Q: The target is the HTH-type transcriptional regulator gadX from Sphingobacterium spiritivorum.

Target sequence: MEPHWLCSPIFFKKINIREHAVKKEIAQGSEPFTILRDRLICQLHRPWPALEILASEHNMSKTKFVQSFTRIFGKNYSQFYLDARMEKAAKMILEGVSISVTGMEVGYTNLGHFSKIFKRYYGISPRKYAKKKEIILAQTHPTVA

Starting minibinder: PDYDDEELWGEELNQVGDQDASDALYLILAGDLEDALEIVADMDPEDEAVRALRAAIAEGDTEAALDRIREYLEEKLQ

A model of the two together, with the target as the first chain:
């Protein structure tokens, strides 16, 4: 499924945990949001877990969970997924994965929908993004592949 | 409206867990109503809220489209 598609947060520039908020979570005996982050970025191909389910898993009301999520990540759940899915898609395209496979691996069943969102997010279509990457790679040290 | 209105849009979208609704909202807020219409075309055609949303988008009425997608999300929250 993902032999080299990394689930490590280091590969996601927009998926950050605010250190101050994490220290407060640890002081309250909770590390679930760092585990939640890692879980979510490793299953971007699946439908979003419902907030009620996530809140229940963290023994929180939905309101408290949403507040904690936003405080920890600095963005709401929808923006988290948009950023994560688009960043993973871009990395997969840069690594030569087909646009169709890329779309499915970031949770899209409709390739046209994926292309529209990707283009809005990055300003160019996935196909043009792949072509731009080939030009950039050809201009930089092609002998060090 | 602003996609960064985290308290309102994020909570409604997260409750539904509906990627099509999230994508449609993102495109509506960006003013890309033609693309938003294609997203909504794949949503449940028997849902009256979806029909109203599609009509608002097709008419190019961004404010109505935002109102209709809010109604859709609120219905799914109940």
């Amino acid at each position: 499924m993902e032999p080299h598609w990394l689930c490590s947060p280091i590969f996601f520039k927009k998926i950050n945990i605010r250190e101050h908020a994490v220290k407060k979570e640890i002081a309250q005996g909770s590390e679930p949001f760092t585990i939640l982050r890692d879980r979510l970025i490793c299953q971007l191909h699946r439908p979003w877990p419902a907030l009620e389910i996530l809140a229940s898993e963290h023994n929180m009301s939905k309101t408290k969970f949403v507040q904690s999520f936003t405080r920890i990540f600095g963005k709401n759940y929808s923006q988290f997924y948009l950023d994560a899915r688009m960043e993973k898609a871009a990395k997969m395209i840069l690594e030569g994965v087909s646009i169709s496979v890329t779309g499915m691996e970031v949770g899209y069943t409709n390739l046209g929908h994926f292309s529209k969102i990707f283009k809005r997010y990055y300003g160019i279509s996935p196909r043009k993004y792949a072509k731009k990457k080939e030009i950039i790679l050809a201009q930089t040290h092609p002998t060090v592949a | 409206p602003d996609y960064d209105d985290e308290e309102l849009w994020g909570e409604e979208l997260n409750q539904v867990g509906d990627q099509d609704a999230s994508d449609a909202l993102y495109l509506i807020l960006a003013g890309d109503l033609e693309d938003a219409l294609e997203i909504v075309a794949d949503m449940d055609p028997e849902d009256e809220a979806v029909r109203a949303l599609r009509a608002a988008i097709a008419e190019g009425d961004t404010e109505a489209a935002l109102d209709r997608i809010r109604e859709y999300l609120e219905e799914k929250l109940q």

A: Every structure and effect described here comes from computational prediction rather than measurement.

Q: What do the binder mutations E12F in helix 1 and Y72F in helix 5 do?

A: Predicted affinity increases greatly, and this becomes the working design. Neither position touches the target steadily, before or after, so the effect may be indirect. The pose shifts: binder Tyr3 leaves target Gln79 and Leu82, while binder Trp9 settles against target Ser78 and Gln79.

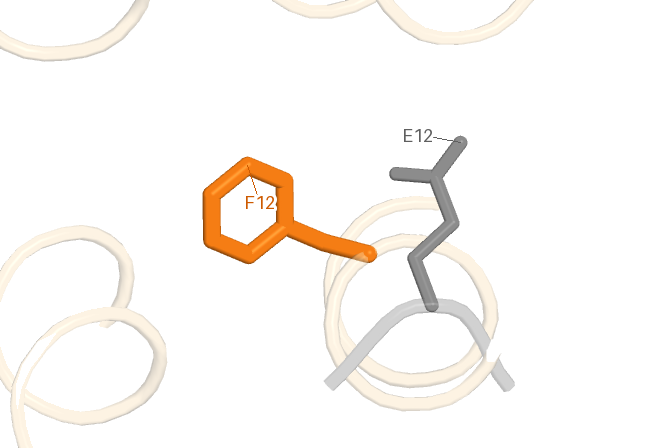
The E12F site has no target residue near enough to draw; close-ups show old side chains in gray, new ones in orange and target residues in blue. The close-ups each come from a single predicted structure, whose polar contacts are dashed; the text goes by what most predictions agree on, which may be fewer bonds.

Q: What about W9F in helix 1 with Y26F in helix 2?

A: Predicted binding is sharply reduced. Phe26 keeps the tyrosine's contacts with target Leu82, Ile117 and Arg120, but the smaller Phe9 loses target Gln79. Binder Ser22 also loses its hydrogen bond to target Ser78. Either mutation could be responsible.

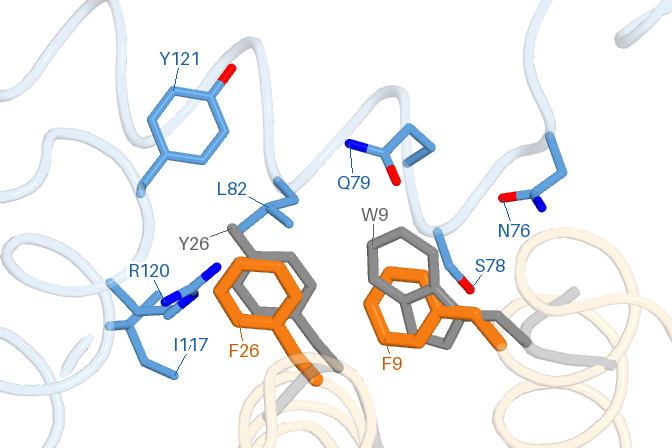
W9F and Y26F, with target Ser78, Gln79, Leu82, Ile117 and Arg120.

Q: And D23W in helix 2 with I39L in helix 3?

A: The pair is predicted to bind far worse, with no reliable placement on the target. Asp23 hydrogen-bonds to target Tyr108, and Ile39 rests against target His113. A bulky tryptophan may not fit the aspartate's space, though I39L could also contribute.

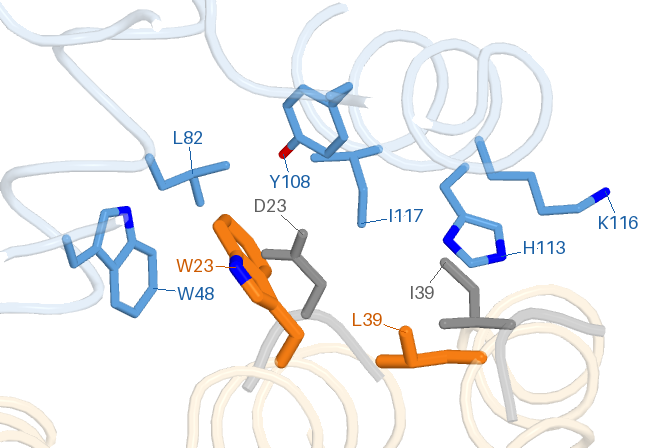
D23W and I39L laid onto the earlier pose, with target Tyr108, His113 and Ile117.

Q: How does E38R in helix 3 fare?

A: Predicted affinity decreases steeply. Glu38 forms a salt bridge with target Lys116, whereas arginine puts a positive charge beside that lysine, probably replacing attraction with repulsion.

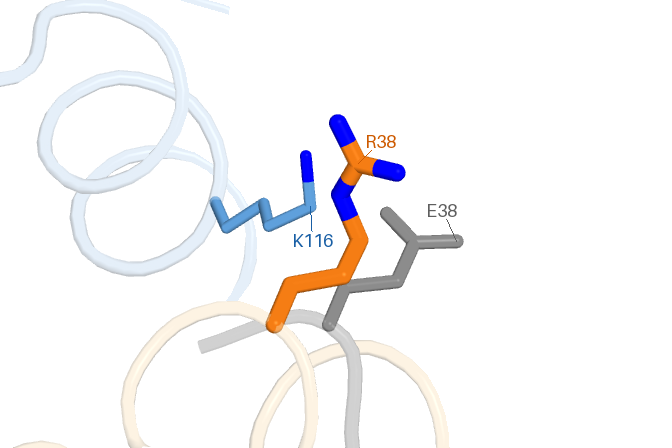
E38R beside target Lys116.

Q: The next step pairs E6Y and W9N in helix 1. What happens?

A: Predicted binding is reduced. Tyr6 reaches target Gln79 but loses the glutamate's hydrogen bond to the backbone of target Asn76. Trp9 covers target Ser78, Gln79 and Leu82, while Asn9 only grazes Ser78, so lost packing is a plausible cause.

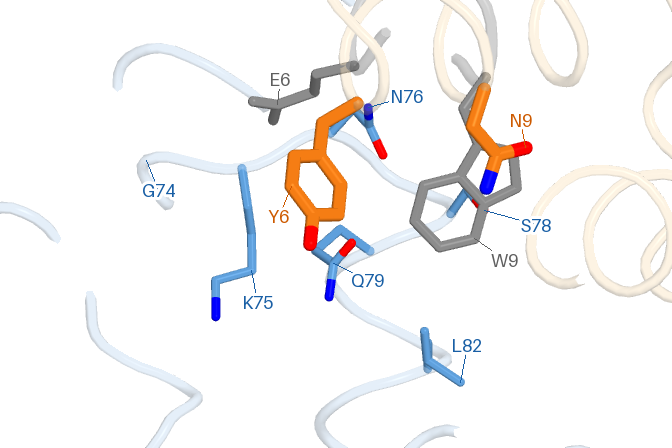
E6Y and W9N, with target Asn76, Ser78, Gln79 and Leu82.

Q: What does A30G in helix 2 do?

A: It is predicted to bind better and joins the working design. Ala30 lies against target Arg120, which glycine hardly reaches. Binder Leu27 gains contact with target Lys116, so removing the methyl may let the helix settle differently, despite lost hydrogen bonds from binder Glu6 and Asp23.

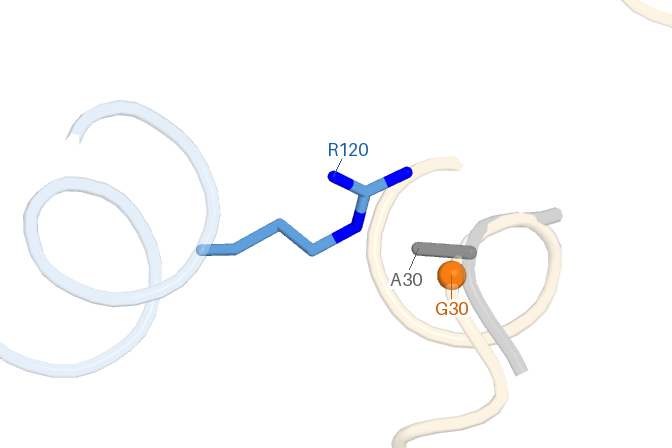
A30G beside target Arg120.

Q: And Q19E with L29D, both in helix 2?

A: Predicted binding is greatly reduced. Like glutamine, Glu19 touches target Trp48, and it adds a hydrogen bond to that residue's backbone and a salt bridge with target Arg85. Position 29 only brushes target Arg120 either way. These contacts do not explain the decline.

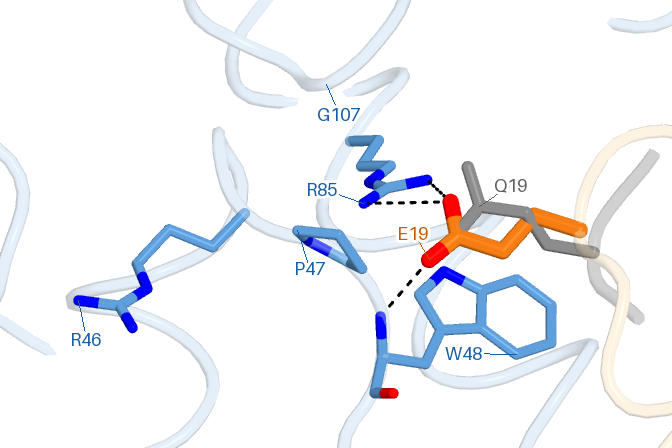
Q19E, with target Pro47, Trp48 and Arg85.

Q: What follows from D35N in helix 3?

A: Predicted affinity decreases. Both side chains lie against target Lys116, but asparagine is neutral, suggesting that negative charge helps near this lysine.

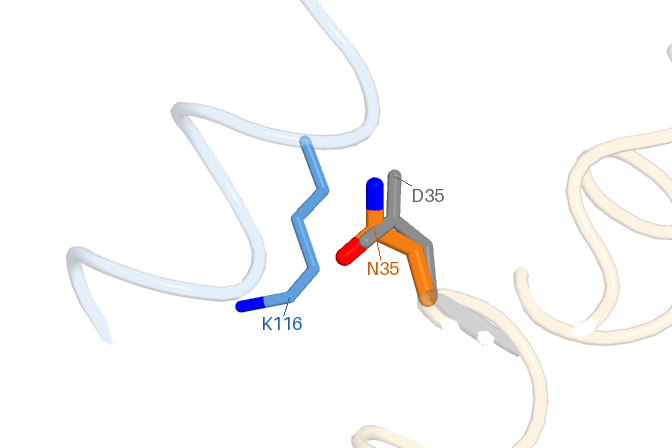
D35N beside target Lys116.

Q: What about Y26L in helix 2?

A: It is predicted to bind much worse. Leucine keeps target Leu82 and Ile117 but loses Arg120, as does binder Leu27, and binder Ser22 no longer bonds to target Ser78. Tyrosine's longer, flat side chain seems better suited to spanning this patch.

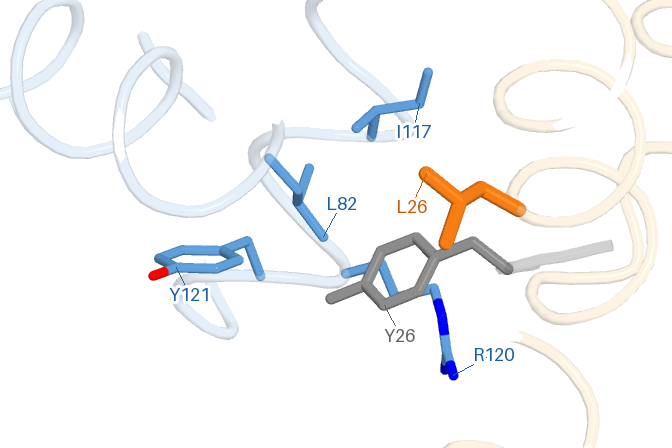
Y26L, with target Leu82, Ile117, Arg120 and Tyr121.

Q: How do L13G in helix 1 and D20S in helix 2 fare?

A: Predicted binding is improved, and both enter the working design. Gly13 gives up most of leucine's contact with target Trp48, Tyr77 and Ser78, and Ser20 loses a faint contact with target His113. However, binder Asn14 meets target Leu51, the backbone of binder Gly17 hydrogen-bonds to target Trp48, and binder Asp23 regains its bond to target Tyr108. Smaller side chains may allow this fit.

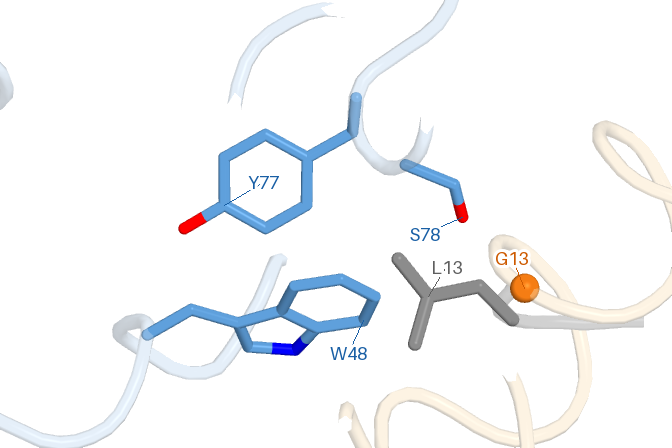
L13G, with target Trp48, Tyr77 and Ser78.

Q: And W9R in helix 1 with L29Y in helix 2?

A: Predicted affinity decreases markedly. Arg9 hydrogen-bonds to target Gln79 but loses tryptophan's broad packing, probably a poor trade. Tyr29 loses leucine's glancing contact with target Arg120, and the bond from binder Ser22 to target Ser78 disappears.

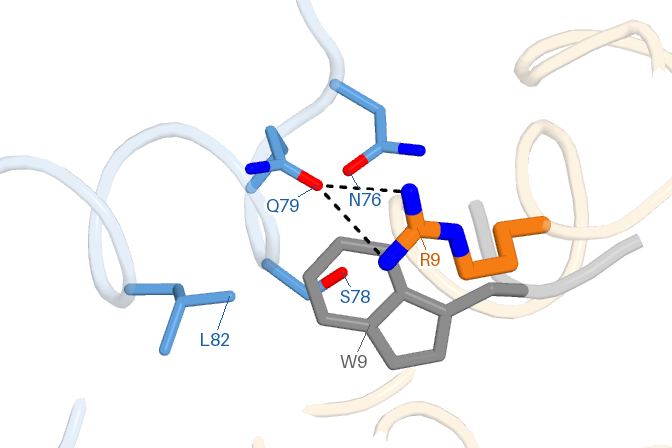
W9R, with target Ser78, Gln79 and Leu82.

Q: What happens with S22A in helix 2 and D35Y in helix 3?

A: Together they are predicted to bind far worse. Ala22 still touches target Trp48 but has no hydroxyl for target Ser78. Tyr35 stays against target Lys116 without aspartate's charge. Both losses could matter.

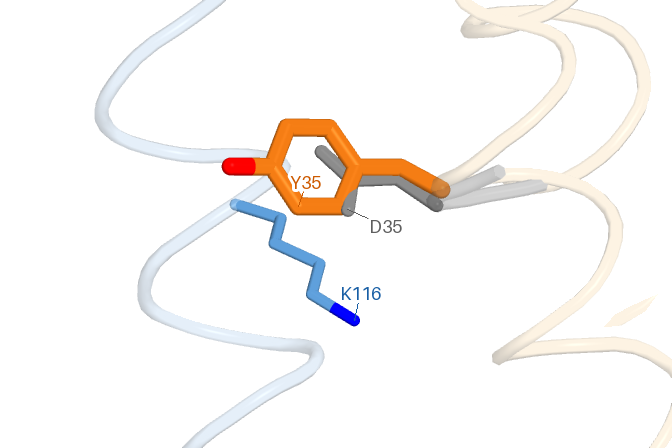
D35Y beside target Lys116.

Q: What about G13D in helix 1 and G17H in the following loop?

A: Predicted binding is strongly reduced. Asp13 gains contact with target Asn76 and a hydrogen bond to the backbone of target Tyr77, while His17 keeps the backbone bond to target Trp48. Yet binder Asn14 loses target Leu51 and binder Ser22 its bond to target Ser78, suggesting that added bulk disturbs the fit.

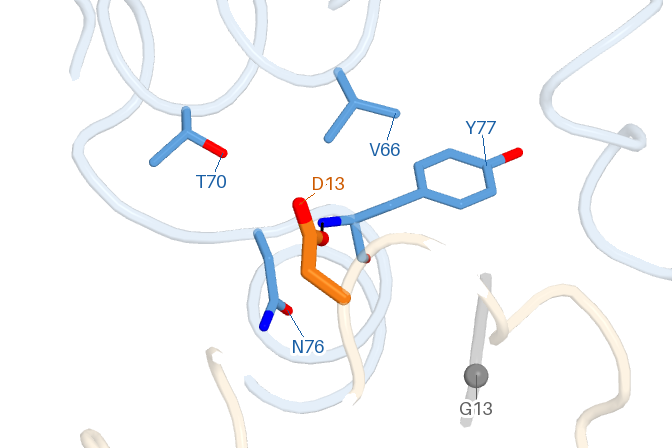
G13D with the old binder laid onto the new pose, near target Asn76 and Tyr77.

Q: And Q19S in helix 2 with E38Y in helix 3?

A: Predicted binding is essentially unchanged, so the working design stays as it is. Ser19 preserves the contact with target Trp48 and the hydrogen bond to target Arg85. Tyr38 trades its predecessor's salt bridge for packing along target Gly112, His113 and Lys116. Binder Asp35 now pairs with that lysine, perhaps compensating.

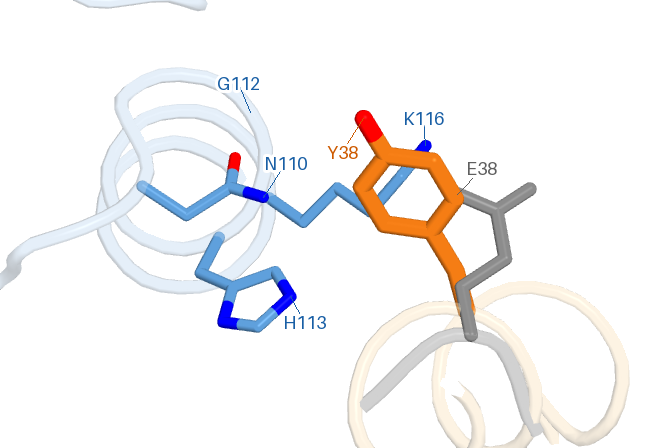
E38Y, with target Gly112, His113 and Lys116.

Q: What do S22G and Y26M in helix 2 do?

A: Predicted affinity decreases greatly. Gly22 loses target Trp48 and Ser78. Met26 still reaches target Leu82, Ile117 and Arg120, but the backbone hydrogen bond to Arg120 is gone. Their separate effects are unclear.

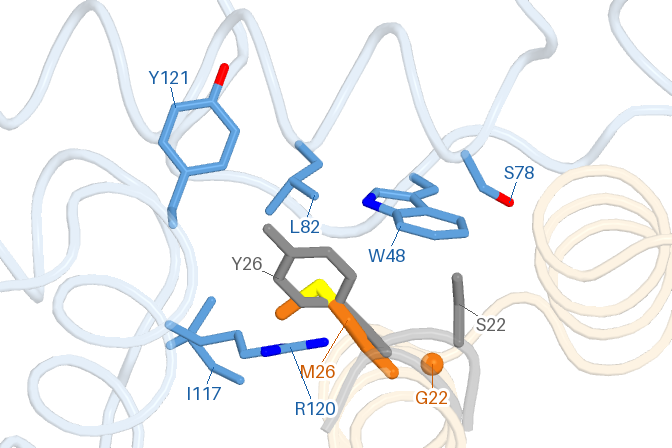
S22G and Y26M, with target Trp48, Ser78, Leu82, Ile117 and Arg120.

Q: How about W9F in helix 1 with L27E in helix 2?

A: This pair is predicted to bind much worse. Phe9 retains tryptophan's partners here, while Glu27 keeps target Ile117 but loses Lys116 and Arg120. Binder Gly17 and Ser22 also lose their hydrogen bonds. Leucine may suit the nonpolar stems of those basic residues, though W9F could share the blame.

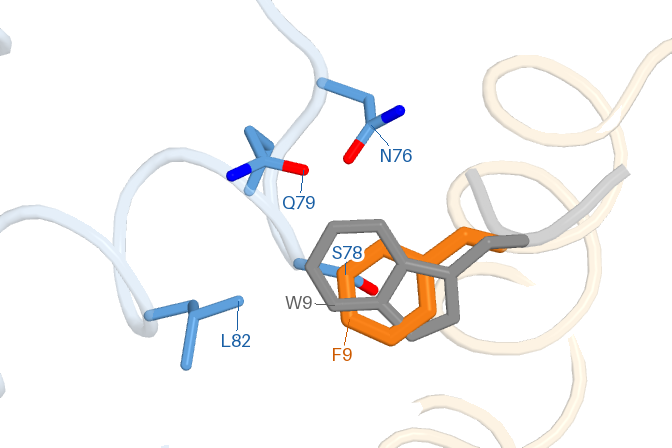
W9F, with target Ser78, Gln79 and Leu82.

Q: Which design comes out best overall?

A: The working design with E12F, L13G, D20S, A30G and Y72F, which is predicted to bind far better than the start, with a confidently modelled interface.

Final sequence: PDYDDEELWGEFGNQVGDQSASDALYLILGGDLEDALEIVADMDPEDEAVRALRAAIAEGDTEAALDRIREFLEEKLQ

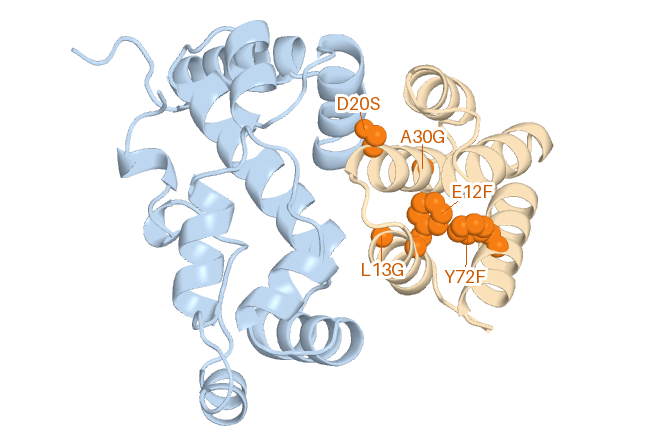
The final complex, with the target pale blue, the binder pale orange and changed side chains as orange spheres.

Q: What does this target want from a binder?

A: The predictions favor large aromatics and leucine for packing: binder Trp9 over target Ser78, Gln79 and Leu82, Tyr26 across target Leu82, Ile117 and Arg120, and Leu27 against target Lys116, Ile117 and Arg120.

They also favor well-placed polar groups: binder Gln19 or possibly serine at target Arg85, Ser22 at target Ser78, and Asp23 at target Tyr108. Target Lys116 appears to prefer nearby negative charge from binder Asp35 and Glu38. Binder Ile39 and Asp42 meet target His113, and Asn14 meets target Leu51, though their preferences remain unresolved. Glycine is favored at binder position 30 and, with less certainty, at 13.

The predictions argue against positive charge at binder position 38, neutralizing Asp35 and replacing Tyr26 with leucine. Evidence from paired mutations also cautions against replacing Trp9 or Leu27, removing the Ser22 hydroxyl, or adding bulk at positions 13, 17 and 23.